Client: The target is the sulfur relay protein TusC from Methylomonas koyamae: MKSFLFVMRRPPHSGVGLAESLDALLTAAAFDQRVAVLWLDDGVLQLLAQQQPESLALKDTSAIFTALELYEVTELYLERESLQERGLVPEDLILPVRLVGRREINALIGGFAVAVPD

The starting antibody Fv, numbered sequentially along its heavy (H:) and light (L:) chains, is: VH: QVQLVQSGAEVKKPGASVKVSCKASGYTFDDYEIGWFRQAPGQGLEWIGDIEPYDGYTNYNEIFKGKATMTADTSTNTAYMELSSLRSEDTAVYYCSRGHFSRPEQYWGQGTLVTVSS VL: DIQMTQRPDSLSASVGDRVTMSCKSSQSDPKLLLASRRTTWYQQKPGQPPKLLIYWVSRRASGVPDRFSGSGSGTDFTFTISSLQPEDIATYYCQNDYYNRKTFGQGTKVEIK

In silico complex, binder last:
């Protein structure tokens, strides 16, 4: 079993979007791999409700939670300082992340066999 | 080996303050959080807060804001938790623990009994 | 805020028995139900600090015997001791971590008949 960390740095619509990233990580999880996600820098903006299509914010959010639970993808990390620098709080986000201090990010990334950038 | 050694038992009168120490060894103190918990006699565990020693960032349980003050001294690898305006219901065993963002490698201090009585 | 309710408050069983206890989260928000997948189980013996047994619903901590297991979904979580041993006499606590805030259940005390 390999461990994968999906690292989300890019703002919405400038690279791999949240939906595409979720498809990739759920595929890895379906093959019994340990999968985690880290949002930092502008990547935290991917988790804002207003960055999602209206139908996505209402319907696809529930499907995302169901899929993540089914595949046991619960390691959702977000850099605390990336929120603070952008005037955001965790309640602004569409996913329940665990906040990680910036000093600990390199240790987090180093704890996975594969880091997949967006 | 990771160790957390707490200061000894304290007996205080109502209205006084107490400062409990937690000295860490066997790991890099700055790289991990220190959590504080209490357990009143015959009761369950209650989370007080966490501190990140490297920058002093604190995250308090709302019911302990204004009651508890957490600090850390990275030069002595020691975390502190001070309780002010002690009341008899503050009688409890107080624990420190080492926290980690991605894996709960929970190492706990031995506990410090604080007794508040007239 | 999330409350964690454990059942039963106490139980008594014989050595070798299968023991189960439950932990229920008060959270109903679908967004926050995923955070309940971080439910963790501790063992505490009298006069000792808590000891981590199971984290994130079902993952056994290092050095924890195979007889300890966890499961669950949604708001309902179960901790099982497949064959109770004398050294398992303790109080067991579930705990949840929601946006780095920690909430414990009230505990389930396990005794030998």
């Amino acid at each position: 079993m390999k461990s994968f960390l999906f690292v989300m740095r890019r703002p919405p619509h400038s690279g791999v979007g949240l939906a595409e990233s979720l498809d990739a990580l759920l595929t890895a999880a379906a093959f019994d791999q340990r999968v985690a996600v880290l949002w930092l820098d502008d990547g935290v903006l991917q988790l804002l409700a207003q960055q999602q299509p209206e139908s996505l914010a209402l319907k696809d959010t529930s499907a995302i939670f169901t899929a993540l639970e089914l595949y046991e993808v619960t390691e959702l990390y977000l850099e605390r300082e990336s929120l603070q620098e952008r005037g955001l709080v965790p309640e602004d986000l569409i996913l329940p992340v665990r906040l990680v201090g910036r000093r600990e990010i390199n240790a987090l990334i180093g704890g996975f066999a594969v880091a997949v950038p967006d | 080996q990771v160790q957390l050694v707490q200061s000894g038992a304290e007996v205080k009168k109502p209205g006084a303050s107490v400062k409990v120490s937690c000295k860490a060894s066997g790991y890099t103190f700055d790289d991990y959080e220190i959590g504080w918990f209490r357990q009143a006699p015959g009761q369950g565990l209650e989370w007080i807060g966490d501190i990140e020693p490297y920058d002093g960032y604190t995250n308090y349980n709302e019911i302990f804001k204004g009651k508890a003050t957490m600090t850390a001294d990275t030069s002595t690898n020691t975390a502190y938790m001070e309780l002010s305006s002690l009341r008899s219901e503050d009688t409890a065993v107080y624990y420190c623990s080492r926290g980690h963002f991605s894996r709960p490698e929970q190492y706990w201090g031995q506990g410090t009994l604080v007794t508040v009585s007239s | 805020d999330i409350q964690m309710t454990q059942r039963p408050d106490s139980l008594s069983a014989s050595v070798g028995d299968r023991v189960t206890m439950s932990c229920k989260s008060s959270q109903s928000d679908p967004k926050l139900l995923l955070a309940s997948r971080r439910t963790t189980w501790y063992q505490q013996k009298p006069g000792q600090p808590p000891k981590l047994l199971i984290y994130w619903v079902s993952r056994r901590a290092s050095g924890v015997p195979d007889r300890f297991s966890g499961s669950g979904s949604g708001t309902d979580f179960t901790f099982t001791i497949s064959s109770l041993q004398p050294e398992d006499i303790a109080t067991y606590y579930c705990q949840n971590d929601y946006y780095n805030r920690k909430t414990f259940g009230q505990g389930t005390k396990v005794e030998i008949k």

Consultant: All structures and binding outcomes here are computed, not measured.

Client: What happens with H:D55K and H:F101E together?

Consultant: The modelled interface deteriorates sharply, and no reliable pose emerges. In the starting design, H:D55 in CDR-H2 forms a salt bridge with the target's R80, while H:F101 in CDR-H3 rests against its V100, E104 and L108. Lysine would probably repel R80, and glutamate would bring negative charge to a partly hydrophobic patch beside E104. The starting design remains the incumbent.

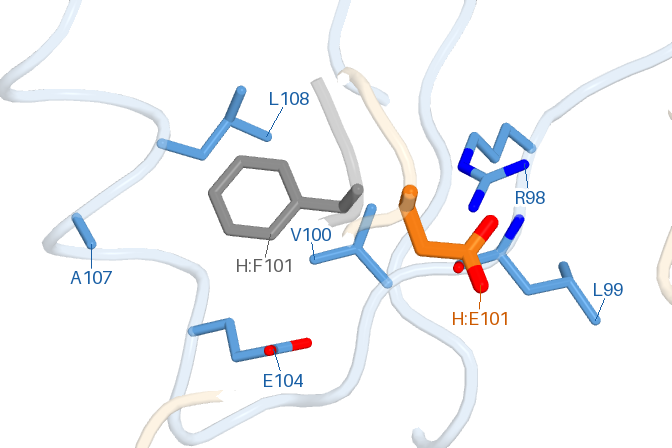
H:F101E is overlaid on the earlier pose near V100, E104 and L108, with the old side chain gray, the new one orange and target residues blue. The close-ups each come from a single predicted structure, whose polar contacts are dashed; the text goes by what most predictions agree on, which may be fewer bonds.

Client: How about H:F101I with L:L34Q?

Consultant: This is a poorer predicted binder, so neither mutation stays. Isoleucine keeps hydrophobic contact with V100 and L108 and reaches Y77, but the backbone hydrogen bond to R98 disappears. In CDR-L1, L:L34 lies against the target's L68, E69 and P96; glutamine trades that for a hydrogen bond to the V73 backbone. Lost nonpolar contact there is a plausible cost, though the pair cannot be separated.

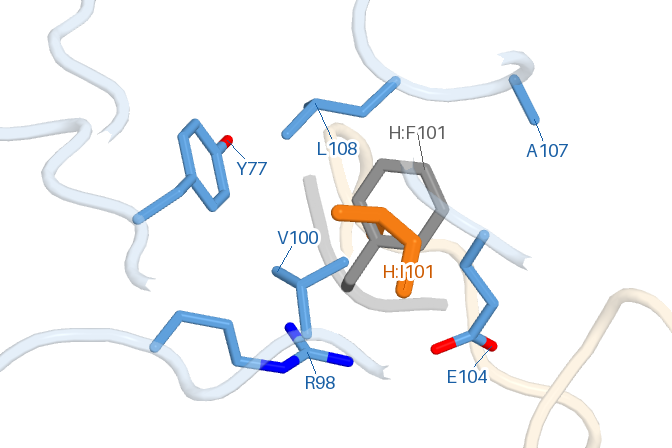
H:F101I is shown with the target's Y77, R98, V100 and L108.

Client: And H:Y54S, H:F101S and L:A35Y?

Consultant: They are predicted to impair binding severely, leaving the incumbent in place. The pose is too uncertain to read. Serines would remove the rings that H:Y54 sets against R103 and E104 and that H:F101 sets against V100 and L108. Tyrosine might also crowd the spot where little L:A35 meets P96.

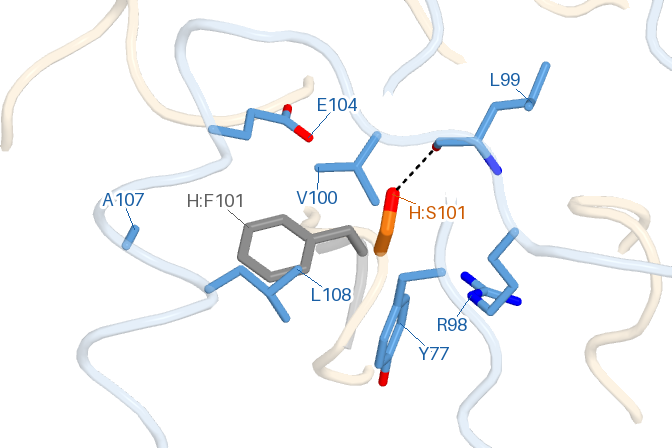
H:F101S appears with the target's V100, E104 and L108.

Client: What do H:E33A, H:E52Q and L:Y99Q do?

Consultant: The modelled interface improves, and this becomes the incumbent. H:E52 pairs with R80 but also sits near the like-charged E104. Neutral glutamine hydrogen-bonds to both, which plausibly relieves repulsion. Nearby, H:Y54 gains hydrogen bonds to E81 and the R102 backbone. Position H:33 stays marginal, grazing E104 instead of R98, and L:Q99 gives up the tyrosine's contact with P90 and P96. No mutation can be credited alone.

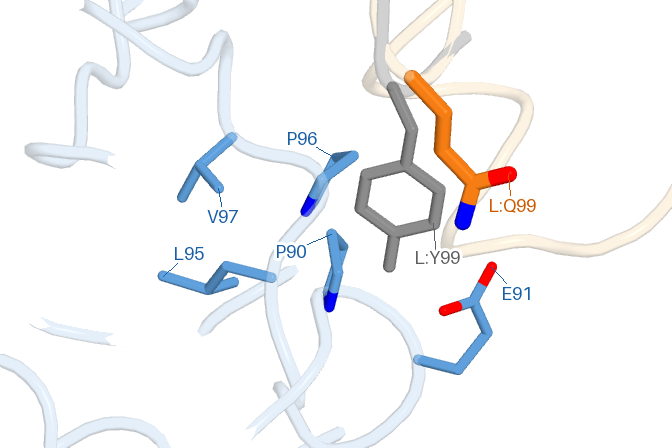
L:Y99Q is shown beside the target's P90 and P96.

Client: What about L:D97W and L:Y98W in CDR-L3?

Consultant: Predicted binding weakens, and both are dropped. L:D97 forms a salt bridge with the target's R98, whereas tryptophan merely leans on it. L:Y98 only brushes P96, and its replacement finds no lasting partner. Added bulk seems a poor substitute for the charge pair.

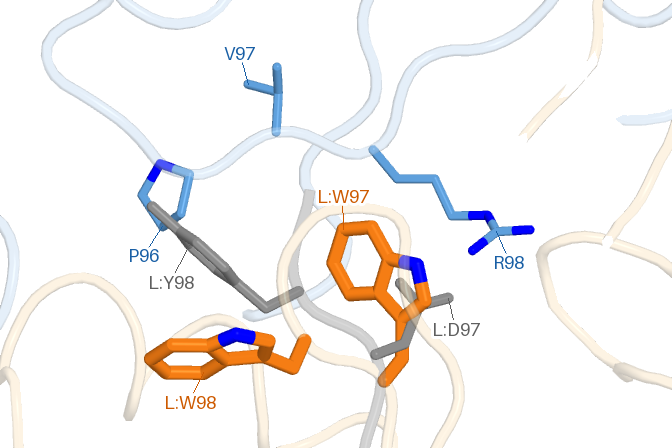
L:D97W and L:Y98W are drawn with the target's P96, V97 and R98.

Client: How do L:L32M and L:L33R fare?

Consultant: They give a better predicted binder, which takes over as incumbent. Neither CDR-L1 leucine has a stable target contact, and the methionine has none either. L:R33, however, forms a salt bridge with E69 on a target helix. That added charge pair is the likeliest explanation, although the arginine is not tested alone.

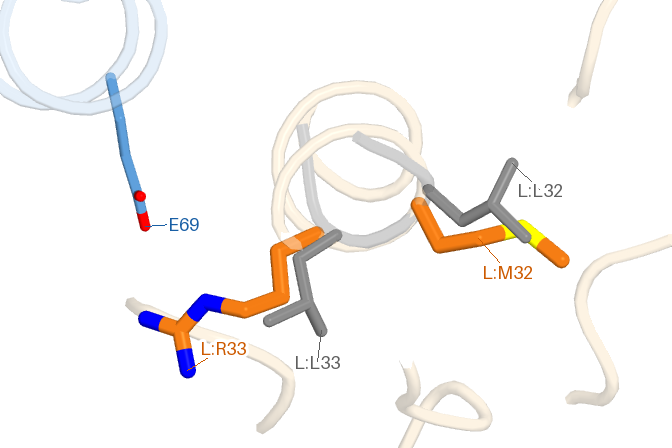
L:L33R and L:L32M appear with the target's E69.

Client: What comes of H:F101P with L:K102Y?

Consultant: The pair is predicted to improve binding and is carried forward. In the incumbent, H:F101 contacts Y77, R98, V100 and E104, with backbone hydrogen bonds to Y77 and R98. Proline loses those bonds but settles against V100, E104, A107 and L108; its compact ring may suit that surface and stiffen the loop. L:K102 has no steady partner, while tyrosine hydrogen-bonds to R98 and removes a positive charge from that neighborhood. Either mutation could contribute.

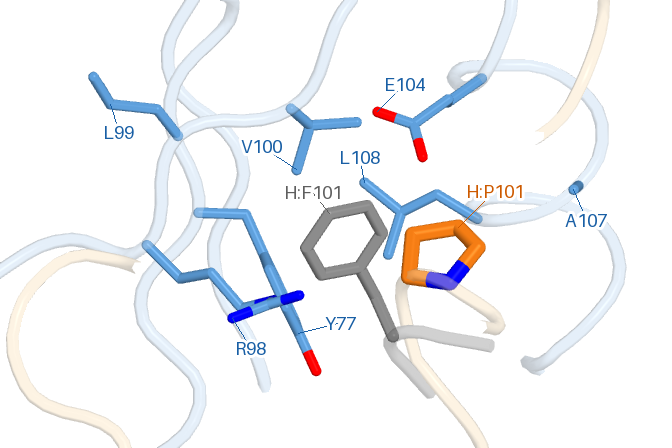
H:F101P is shown among the target's V100, E104, A107 and L108.

Client: And H:G99L, H:P104S and L:N100G?

Consultant: Predicted binding is essentially unchanged, so the incumbent stands. H:L99 just reaches E104, and position H:104 makes no stable contact either way. Glycine removes L:N100's packing on R98 and L99 and its hydrogen bond to the L99 backbone. Those contacts may be dispensable, or offset by others, such as L:K31's regained bond to the L93 backbone.

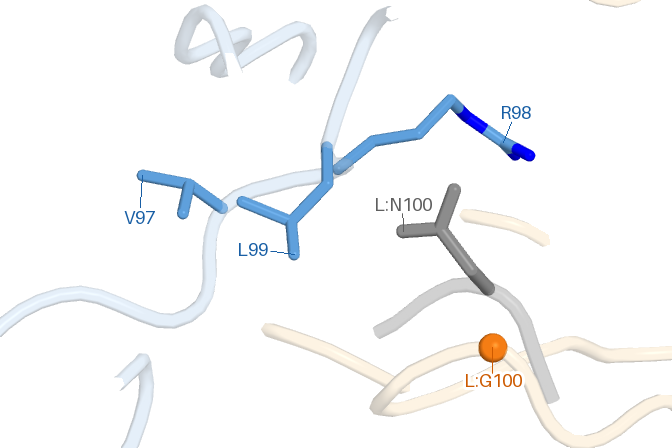
L:N100G is drawn beside the target's V97, R98 and L99.

Client: What is the result of H:T28K and H:S102G?

Consultant: The modelled interface neither improves nor deteriorates appreciably, and neither mutation is kept. H:T28 only skims R103, and lysine finds no partner. H:S102 lightly touches E75, Y77 and L108, while glycine makes a backbone hydrogen bond to the target's R34. These peripheral changes apparently add up to little.

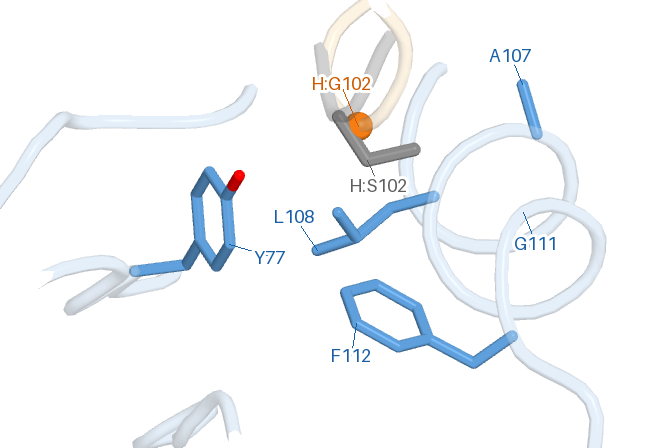
H:S102G appears with the target's Y77, A107 and L108.

Client: How about H:Y54W, H:P101Q and L:L34Y?

Consultant: That is a much poorer predicted binder, and it is set aside. Tryptophan retains E81, G101 and R103 but loses H:Y54's hydrogen bonds to R80 and the R102 backbone. Glutamine exchanges proline's packing for a backbone bond to R98. L:Y34 keeps L68 and P96 and reaches L76 and the V73 backbone, but leaves F65, E69 and T74. The H:D55–R80 and L:R33–E69 salt bridges also vanish, suggesting a disturbed fit across both chains.

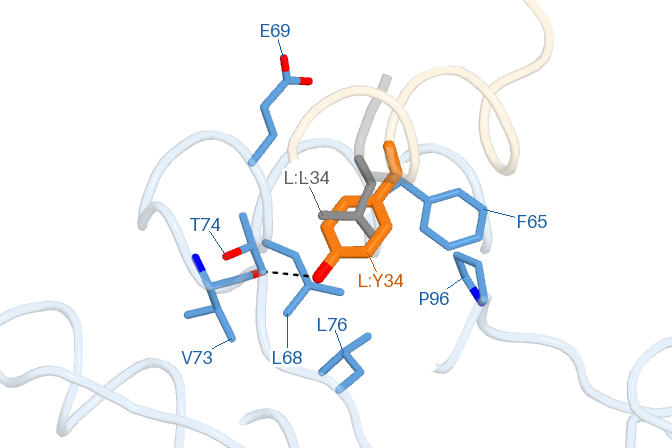
L:L34Y is shown with the target's F65, L68, V73, L76 and P96.

Client: What follows from H:D55V and L:R33Y?

Consultant: The modelled interface deteriorates, so the incumbent is retained. Valine loses the salt bridge to R80 and makes no lasting contact. Tyrosine still touches and hydrogen-bonds to E69, but without arginine's charge. Giving up these charge pairs probably outweighs any relief from taking H:D55 away from the like-charged E81.

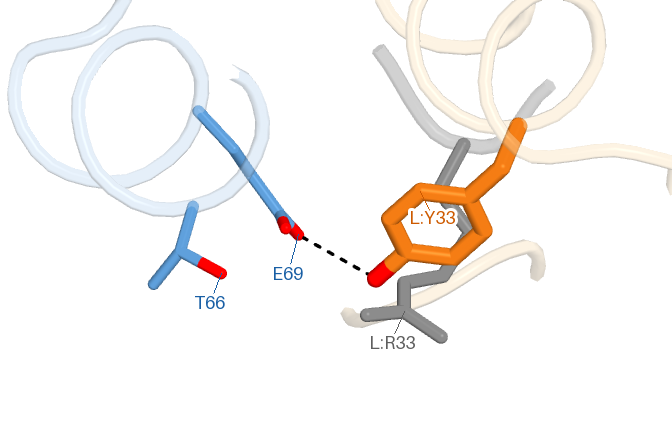
L:R33Y is drawn near the target's T66 and E69.

Client: And L:K31Y, L:L34H and L:D97H?

Consultant: These are predicted to impair binding and are not adopted. L:Y31 keeps the lysine's contact with P96 but loses F65. L:H34 holds only T74, abandoning leucine's reach across F65, L68, E69 and P96. L:H97 hydrogen-bonds to R98 in place of the salt bridge. L:P30 and L:A35 also lose packing, so a loosened CDR-L1 may account for part of the decline.

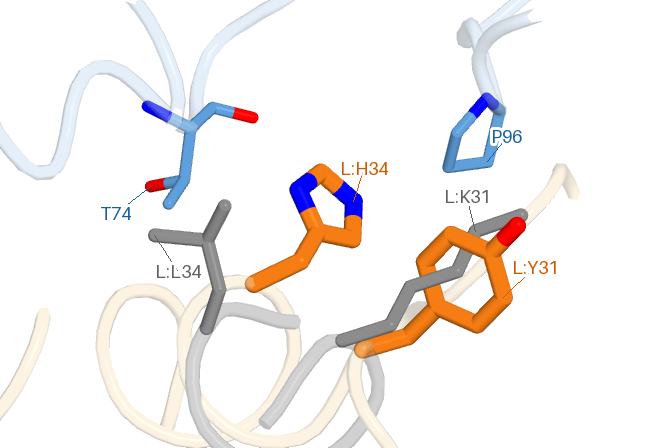
L:L34H and L:K31Y appear near the target's T74 and P96, with the old binder superimposed on the new pose.

Client: What do H:A33V and L:Y98R change?

Consultant: Predicted binding stays about level, and so the incumbent is unchanged. Valine grazes E104 just as alanine does. Arginine loses the tyrosine's faint touch on P96 and gains nothing stable. Both positions seem marginal to the interface.

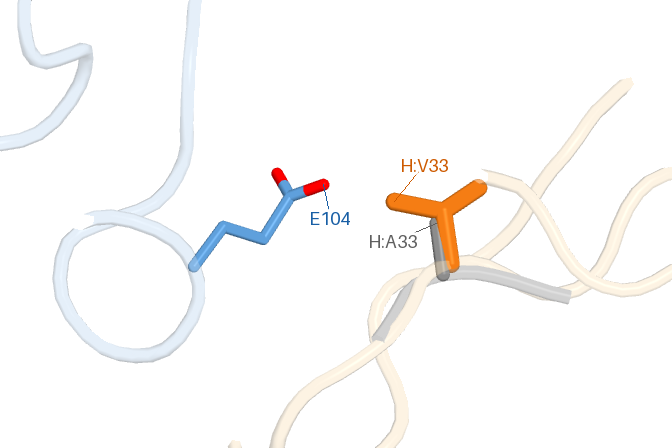
H:A33V is shown beside the target's E104.

Client: How does H:D30W with H:Q52K turn out?

Consultant: It is a poorer predicted binder and is discarded. H:D30 in CDR-H1 forms a salt bridge with R103, which tryptophan scarcely reaches. H:K52 turns glutamine's hydrogen bond with E104 into a salt bridge and contacts G101. That sounds attractive, but the lost R103 pairing, or a positive charge near R80, may cost more.

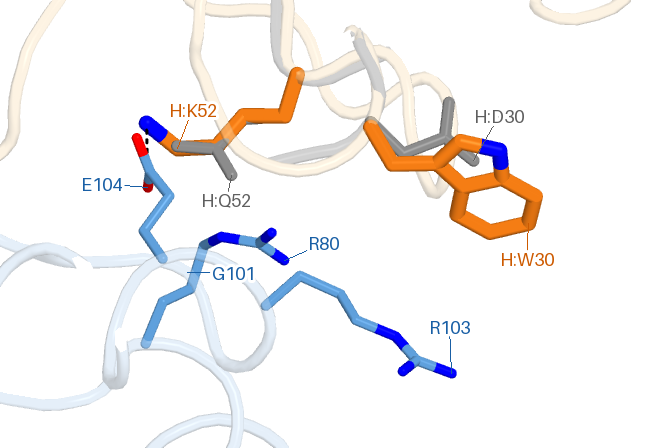
H:Q52K and H:D30W are drawn with the target's R80, G101, R103 and E104.

Client: What about L:R38N and L:N100G?

Consultant: The pair makes no clear difference to predicted binding and is not kept. Asparagine loses L:R38's hydrogen bonds to the backbone of T74, L76 and P96. Glycine again gives up L:N100's hold on R98 and L99, while L:D97 gains packing on R98. The contacts do not explain why these losses cost so little.

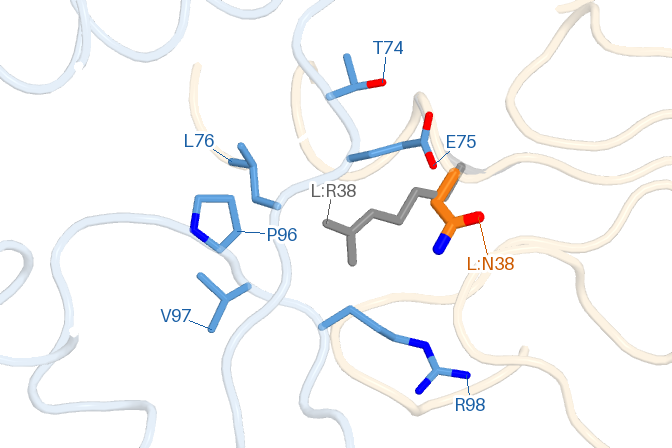
L:R38N appears with the target's T74, L76 and P96.

Client: And H:D31K with H:D55I?

Consultant: The modelled interface deteriorates badly, and the incumbent stays. These aspartates pair with R103 and R80, respectively. Without them the antibody takes a different pose, with H:K31 against E20 and H:I55 against F4, F6 and V116. The move suggests that the acidic residues help hold the heavy chain at its original site.

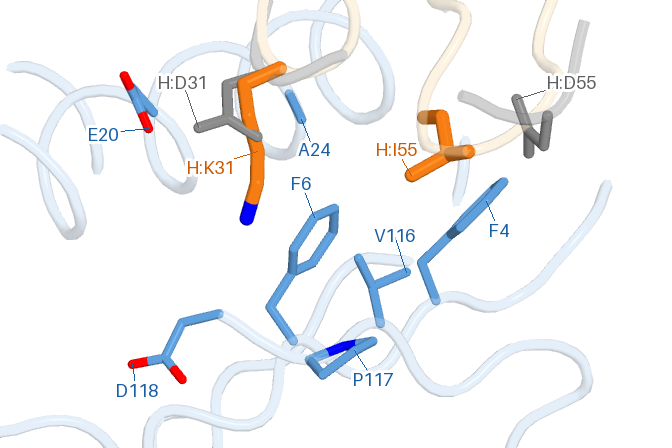
H:D55I and H:D31K are shown with the target's F4, F6, E20 and V116, with the old binder superimposed on the new pose.

Client: What happens with L:D29T, L:R38N and L:N100G?

Consultant: Predicted binding is comparable to the incumbent's, and the mutations are left out. Position L:29 has no stable target contact as aspartate or threonine. The other mutations again shed their hydrogen bonds to the target's backbone, reinforcing the inference that those bonds are dispensable here.

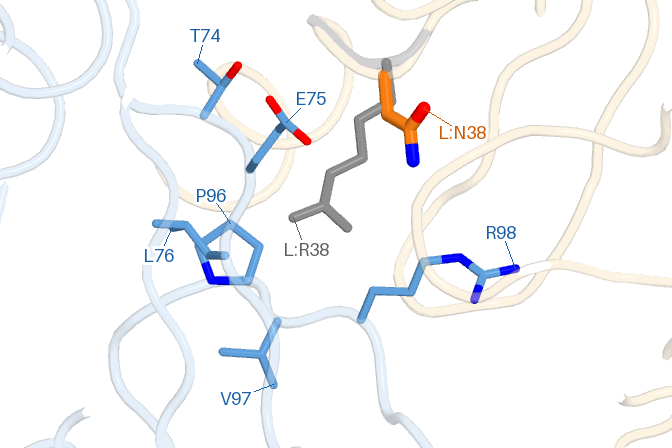
L:R38N is drawn alongside the target's T74, L76, P96 and R98.

Client: Which design is best overall?

Consultant: The incumbent carrying H:E33A, H:E52Q, H:F101P, L:L32M, L:L33R, L:Y99Q and L:K102Y. It is a far better predicted binder than the starting design, with a confidently modelled interface.

Its sequence is: VH: QVQLVQSGAEVKKPGASVKVSCKASGYTFDDYAIGWFRQAPGQGLEWIGDIQPYDGYTNYNEIFKGKATMTADTSTNTAYMELSSLRSEDTAVYYCSRGHPSRPEQYWGQGTLVTVSS VL: DIQMTQRPDSLSASVGDRVTMSCKSSQSDPKMRLASRRTTWYQQKPGQPPKLLIYWVSRRASGVPDRFSGSGSGTDFTFTISSLQPEDIATYYCQNDYQNRYTFGQGTKVEIK

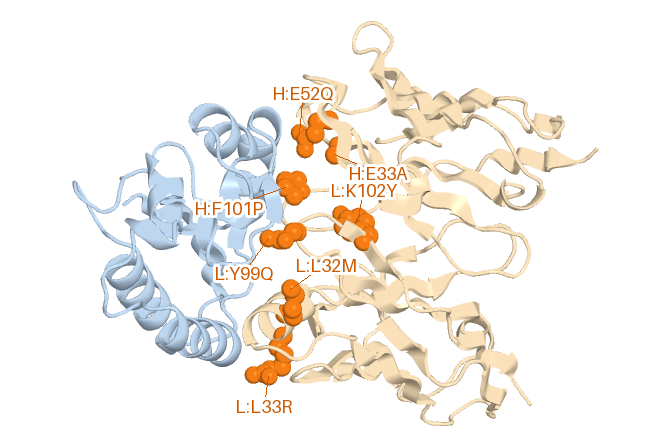
The whole final complex shows the target in pale blue, the binder in pale orange and side chains that differ from the start as orange spheres.

Client: So what does this target want from a binder?

Consultant: The predictions favor complementary charges around compact nonpolar contacts, though every mutation comes with others, so individual roles are inferred. They favor aspartates at H:30 and H:31 for R103, at H:55 for R80 and at L:97 for R98, plus arginine at L:33 for E69. Near both R80 and E104, neutral glutamine suits H:52, with tyrosine at H:54 to pack and hydrogen-bond. Leucine at L:34 covers F65, L68 and P96, proline at H:101 fits V100, A107 and L108, and tyrosine at L:102 offers R98 an uncharged partner. L:38 and L:100 appear tolerant despite their hydrogen bonds.

The predictions argue against removing or reversing those aspartates' charges, putting polar side chains at H:101, replacing L:L34 with polar or aromatic residues, and trading salt bridges for bulk.